# A minibinder for a fungal protein-tyrosine-phosphatase

The target is a protein-tyrosine-phosphatase from Leotiomycetes, possibly one domain of the full protein. Its site comprises an exposed strand, neighbouring helices and several charged loops.

Target sequence: MSDYSISRPSSPDAFVDTEQDTQDYLTNPFEMAEIFPNIFISSWPTHLPTNITNSLNLTTKDSVGTNGPDGTINHWHAPLKYEGDFSQSLPLILHAITDAVPRIDLSPNPPPHPNAILIYSEDGRNRAAVAVLAYMCTTMDINVVDAFFILKKKKKDISVSGTYLQAIQNHLEPGEKFENVEKEIMRRLTSGFGEVMEKAKADEWMYEAEK

Starting binder: MIIRIYREEDDGELFIVVEILTPDGKFWYFSFRESDSVEEIVRRLRYNIEDDEVLRAAERFVRRFK

In silico complex, binder last:
């Protein structure tokens, strides 16, 4: 059932919304991006493209059931409805991605690879993005903050929640970890291009701290 | 809470970035295209922010910023 509006009951309007309001959230056009060779993220797919051999469904809806030419598409489902679901699903998410693409090949001419995975969520910008971040941290042996900035360069229109980032850091082997992942990201974001634009648009920039 | 909204240019395209950090340590990062309407941006905020106080603040500042 499509009831993701119920999974966001922090607003009375969201709790009592109609099917029409739910459809507004679900009407994002199908958009797919290749983040690394053979690793794709997307919004809810209308179909699985023919080059996809593996899928990872991060929504609470049933997986898109298109089989490949020989009927051997590997479908994985790790529904992420509540904040705590990500930590519990993280081993499955990582296994699903590494089963398809065991390592990231960053060479200019990567060798052919038989598998391609599509990782999808409702809008393809939050849960799908953090799944890729987790995979980056484990396969590239980098901290979650570095992974965030690498991913941001590859897909500019992402949306991420710090709860997911902290869950990734908690899952990693001992290594460089930050006391507060969210604060470190903010520290890095405040010193760059945004500060130049902020000065240029001083009357339009809003910055507020709340106790 | 901290809410920062600014424009970022990348490869000739302009993006609107919204960063949110609450006192209890929750963090949201959004990057929208300059061509996205205010209504589209607000819809994506509502989908991704379940805290009504945070959501209302983000919507107010986005509307003022655009």
């Amino acid at each position: 059932m499509s009831d993701y509006s119920i999974s966001r009951p922090s607003s009375p309007d969201a709790f009592v919304d109609t099917e029409q309001d739910t459809q507004d959230y679900l009407t994002n056009p199908f958009e797919m991006a290749e983040i690394f060779p053979n690793i794709f993220i997307s919004s809810w797919p209308t179909h699985l493209p023919t080059n996809i051999t593996n899928s990872l469904n991060l929504t609470t809806k049933d997986s898109v059931g298109t089989n490949g030419p020989d009927g051997t598409i590997n479908h994985w489902h790790a529904p992420l409805k509540y904040e705590g679901d990500f930590s519990q699903s993280l081993p499955l998410i990582l296994h699903a991605i590494t089963d398809a693409v065991p390592r990231i090949d960053l060479s200019p001419n990567p060798p052919p690879h038989p598998n391609a995975i599509l990782i999808y969520s409702e809008d393809g910008r939050n849960r799908a993005a953090v799944a890729v971040l987790a995979y980056m941290c484990t396969t590239m042996d980098i901290n979650v903050v570095d992974a965030f900035f690498i991913l941001k360069k590859k897909k500019k229109d992402i949306s991420v929640s710090g709860t997911y980032l902290q869950a990734i850091q908690n899952h990693l082997e001992p290594g460089e970890k930050f006391e507060n992942v969210e604060k470190e990201i903010m520290r890095r974001l405040t010193s760059g291009f945004g500060e130049v634009m902020e000065k240029a648009k001083a009357d339009e920039w809003m910055y507020e701290a709340e106790k | 809470m901290i809410i920062r909204i600014y424009r970022e240019e990348d490869d000739g395209e302009l993006f609107i970035v919204v960063e949110i950090l609450t006192p209890d340590g929750k963090f949201w990062y959004f990057s929208f295209r300059e061509s996205d309407s205010v209504e589209e941006i607000v819809r994506r905020l509502r989908y991704n922010i379940e805290d009504d106080e945070v959501l209302r603040a983000a919507e107010r500042f986005v509307r003022r910023f655009k």

All structures and binding effects here are computed predictions, not experimental measurements.

The binder has 66 residues, so higher numbers always belong to the target; lower ones are the binder's unless stated. The starting binder, our first working design, pairs its third strand with the target backbone at I158, V160 and G162.

## The binder's sheet and the target's strand

Design 1 carries M1D and R7V. The predicted flag: possible affinity loss. Neither the N-terminal M1 nor R7 in strand 1 has a steady target partner, and the variant cannot be placed reliably, so contacts do not explain the loss.

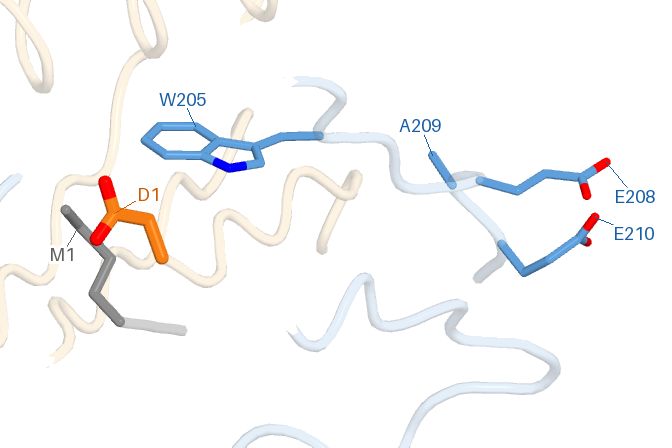
M1D near target W205, E208, A209 and E210, with the old side chain gray, the new one orange and target residues blue. Throughout, dashed lines are the polar contacts of just the one model drawn; the discussion ignores those that don't recur across predictions.

Design 2 carries Y29F and N48V. Per the model, binding moves neither up nor down. In strand 3, F29 keeps the backbone bond to V160 and still lies against F148, K152 and I158, but loses L189 and the hydrogen bond to K152. In helix 1, V48 gives up a hydrogen bond to D123. The pose shifts, and new strand 1 contacts around Y207 may compensate. Neither replacement is kept.

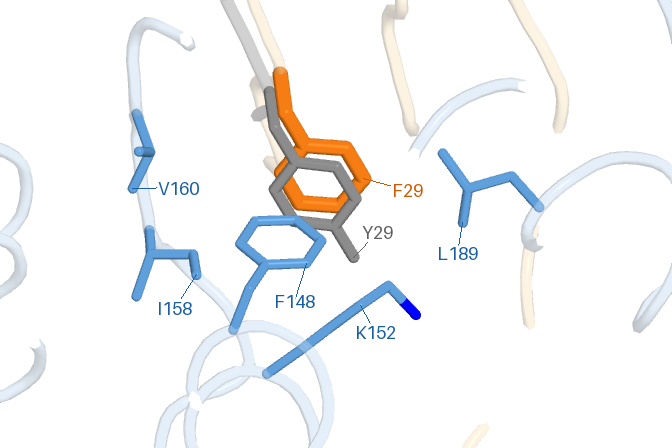
Y29F among target F148, K152, I158, V160 and L189.

With I3N and L21K introduced in design 3, predicted affinity falls. In the working design, I3 grazes M206 and L21, in strand 2, rests on M186. The variant has no dependable pose; polar side chains may suit neither these methionines nor the binder's own fold.

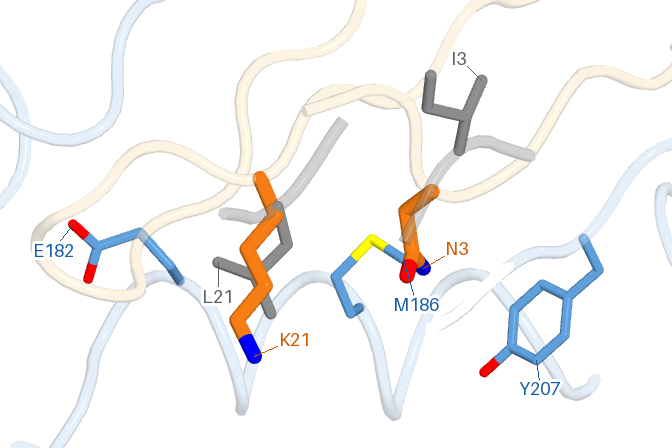
L21K and I3N laid onto the earlier pose, near target E182, M186 and Y207.

Design 4, with E8K, D10I and R64L, is flagged for a predicted affinity loss. Strand 1 residues E8 and D10 normally form salt bridges with K152 and K156, while R64 has no steady partner. Removing both acids and adding a lysine plausibly turns attraction into repulsion, though the variant's placement is uncertain.

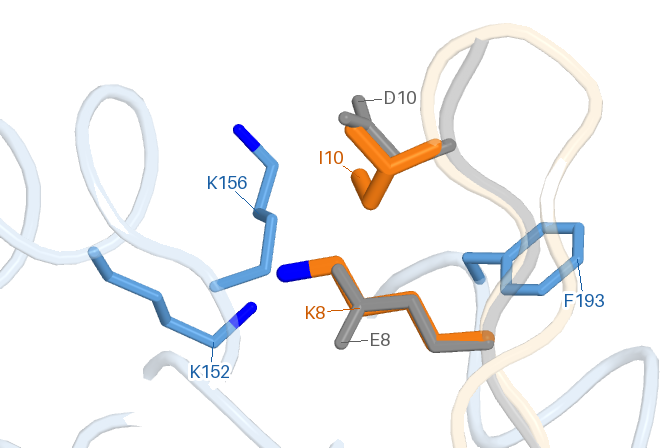
E8K and D10I laid onto the earlier pose, near target K152, K156 and F193.

Design 5 carries S31Q and F65Y, and modelled binding moves downward. S31 sits against D157 and hydrogen-bonds to the backbones of K156 and I158; F65, in helix 2, makes no lasting contact. No reliable pose emerges, but glutamine may be too long for this end of the paired strands.

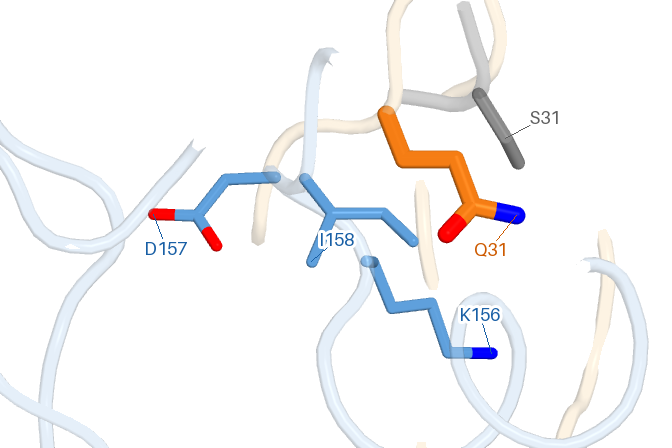
S31Q beside target K156, D157 and I158.

With I2K, F27W and Y47I introduced in design 6, predicted affinity rises sharply. In strand 3, W27 keeps the backbone bond to G162 and offers a larger ring to E182, I185 and M186. K2 lies against W205, whereas I2 only grazes M186. In helix 1, I47 stays on E122 and D123 without tyrosine's hydrogen bonds to E122 and R127. The pose shifts, and R44 gains a bond to the D157 backbone. No single replacement can take the credit, and all three enter the working design.

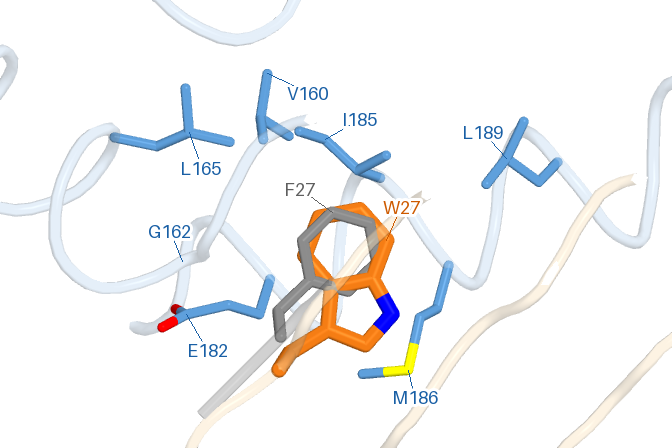
F27W among target G162, L165, E182, I185 and M186.

## Strand 1 and the target's lysine patch

Design 7 carries E9D and D10N. The computed flag: possibly no effect on affinity. Position 9 has no steady partner either way. N10 stays against K156 but loses the salt bridge that D10 now makes with K153, suggesting this charge is dispensable. The working design stands.

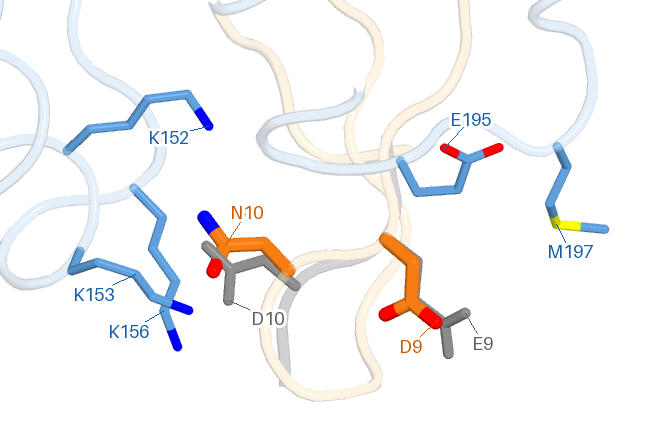
D10N and E9D near target K152, K153, K156, E195 and M197.

Design 8 carries R4L and D10L. Per the model, binding moves upward. R4's hydrogen bond to T190 and contact with W205 give way to glancing contacts of L4 with M197 and Y207. L10 loses the K153 bridge but lies along K156, whose hydrocarbon stem can suit leucine. In the shifted pose, D11 reaches K156 and F15 reaches D157. Both replacements are kept. Tolerance of leucine at position 10 casts suspicion on E8K in design 4, without proving it responsible.

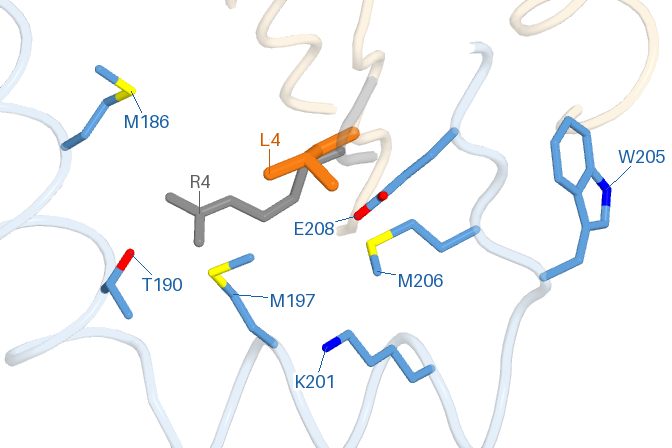
R4L near target T190, M197 and W205.

## The target's helical face and flanking loops

With I5V and L21F introduced in design 9, predicted affinity falls. F21 meets M186 more fully than L21 now does, while position 5 has no steady target contact before or after. The interface offers no clear explanation; the smaller valine might loosen the binder's own packing.

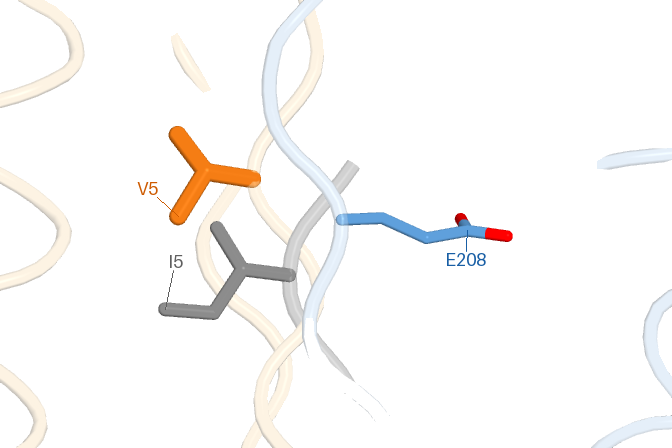
I5V with target E208.

Design 10, with E50K and F65I, is flagged for a predicted affinity loss. Loop position 50 trades contact with Y82 for a salt bridge to target D21, and I65 just brushes M206 and E208. The hydrogen bonds from R44 to D157 and from N48 to D123 disappear, so the new bridge may come at the expense of the surrounding fit.

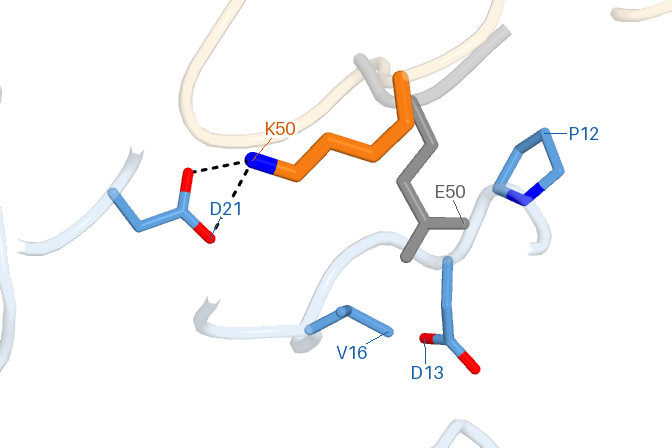
E50K, with the old binder laid onto the new pose, near target P12, D13, V16 and D21.

Design 11 carries Y6L and E50N, and modelled binding stays about level. Strand 1 position 6 goes from grazing L189 to resting on E195, while N50 retains Y82. The pose shifts: I5 gains a backbone bond with M197, but W27 leaves I185 and M186. These changes may cancel, and neither replacement is kept.

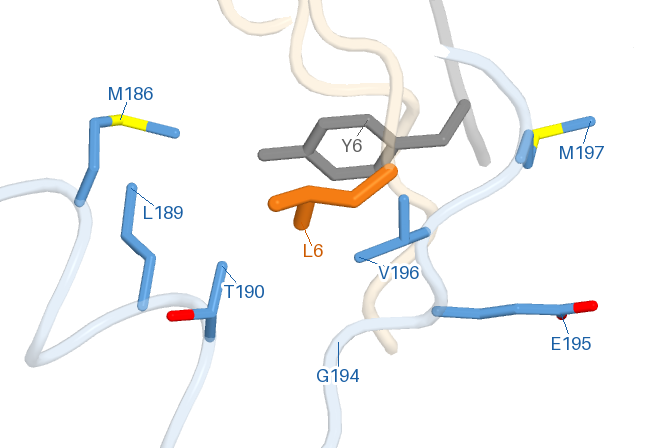
Y6L near target L189, T190, E195 and M197.

With E19L and L21F introduced in design 12, predicted affinity rises. Both strand 2 positions previously only skim the target helix. Now L19 sits on M186 and L189, and F21 on E182 and M186. Y6 also gains F193, and W27 exchanges M186 for L165. Removing an acid from this greasy surface is a plausible benefit. Since L21F also appears in the unfavourable design 9, its own contribution is unresolved. Both replacements join the working design.

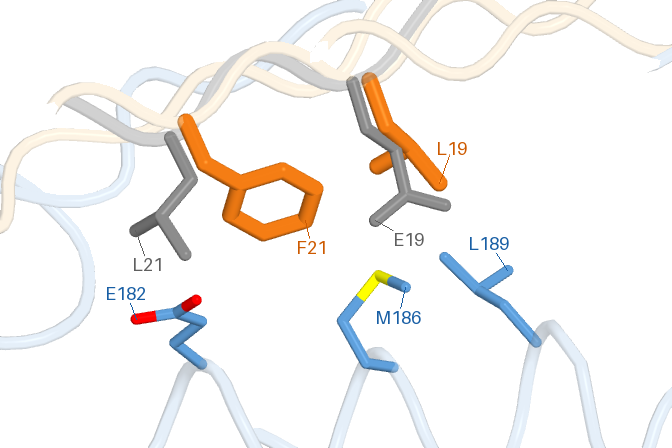
E19L and L21F facing target E182, M186 and L189.

## The binder's helices and nearby sheet positions

Design 13 carries K2Y and N48H. The predicted flag: possible affinity loss. Y2 reaches K201 and E204, where K2 by now has no steady partner, and H48 keeps asparagine's hydrogen bonds to D123 and N126. Local contacts thus do not explain the drop. Elsewhere, F15 leaves D157 and Y29 loses its hydrogen bond to K152.

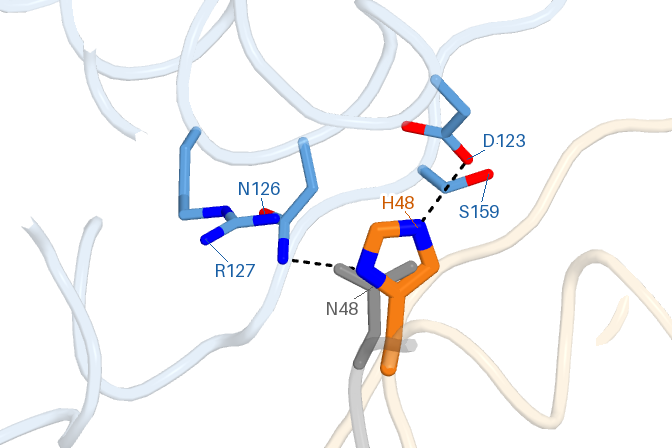
N48H among target D123, N126, R127 and S159.

Design 14 carries I20V and F61A. Per the model, binding moves neither way. Position 20 makes no steady target contact in either form. In helix 2, A61 keeps M206 but loses W205, so the aromatic ring appears to add little. The working design is unchanged.

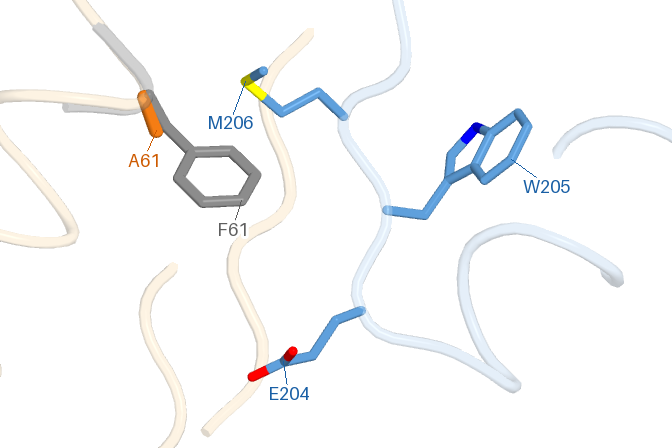
F61A beside target E204, W205 and M206.

With I5L, F30V and F65D introduced in design 15, predicted affinity falls steeply. V30, in strand 3, still touches S159, and positions 5 and 65 remain without steady partners. The bond from Y29 to K152 is lost, but design 2 tolerates that, so contacts explain little. Shrinking one phenylalanine and swapping another for an acid may destabilize the binder's fold.

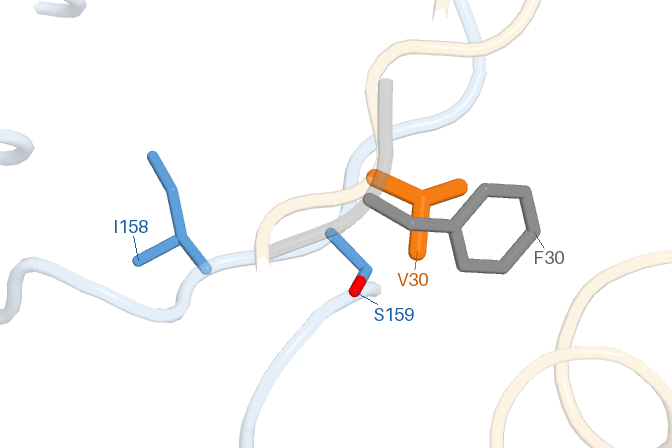
F30V beside target I158 and S159.

Design 16, with D11L and F61Y, is flagged for a predicted affinity loss. Loop residue L11 still touches K156 but cannot form aspartate's salt bridge. Y61 keeps M206 and loses W205, and Y29 again loses its bond to K152. New strand 1 backbone bonds to Y207 and A209 do not rescue the design. Because design 14 tolerates losing W205, the missing salt bridge is the likelier cause, though it is not isolated.

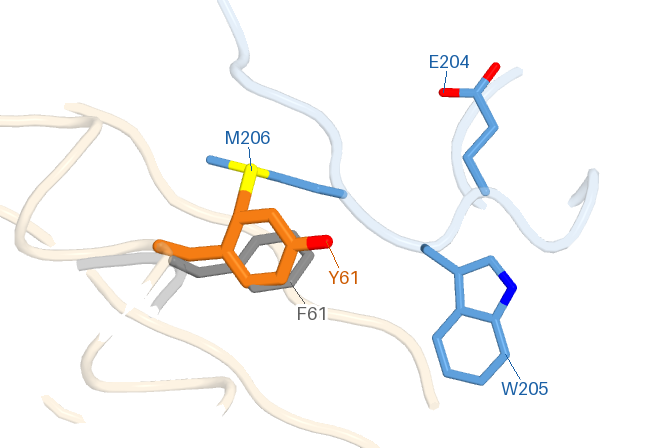
F61Y beside target E204, W205 and M206.

## The whole interface

Design 12 is the best overall, carrying I2K, R4L, D10L, E19L, L21F, F27W and Y47I. It is predicted to bind far better than the start, and its interface is modelled with confidence.

Final binder: MKILIYREELDGELFIVVLIFTPDGKWWYFSFRESDSVEEIVRRLRINIEDDEVLRAAERFVRRFK

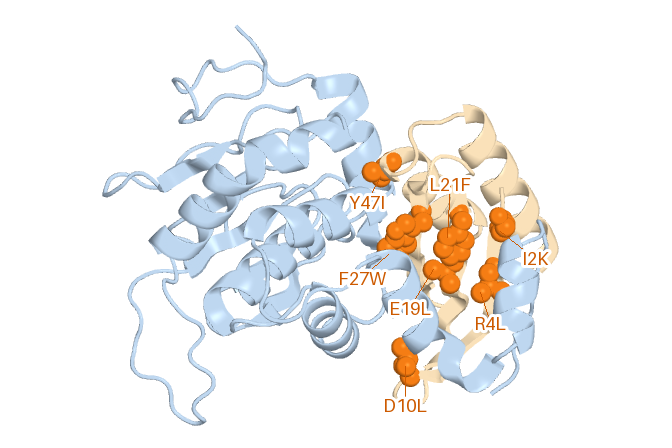
The final complex, with the target pale blue, the binder pale orange and side chains that differ from the start as orange spheres.

The predictions favor a binder strand that pairs through positions 27, 29 and 31 with target G162, V160 and I158. It carries a large aromatic at 27, an aromatic at 29 and a small serine at 31. Beside it, hydrophobic residues at 19 and 21 cover the helix around M186 and L189. Acids at 8 and 11 meet K152 and K156, while position 10 can be nonpolar. In helix 1, R44, I47 and N48 engage the target from E122 to N126.

Designs fare worse in the predictions when they include lysine at 8, 21 or 50, glutamine at 31, or loss of the acid at 11. The same holds for altering I5, F30 or F65, which may support the fold. Each of these changes comes with others, so the cautions are inferences from combinations.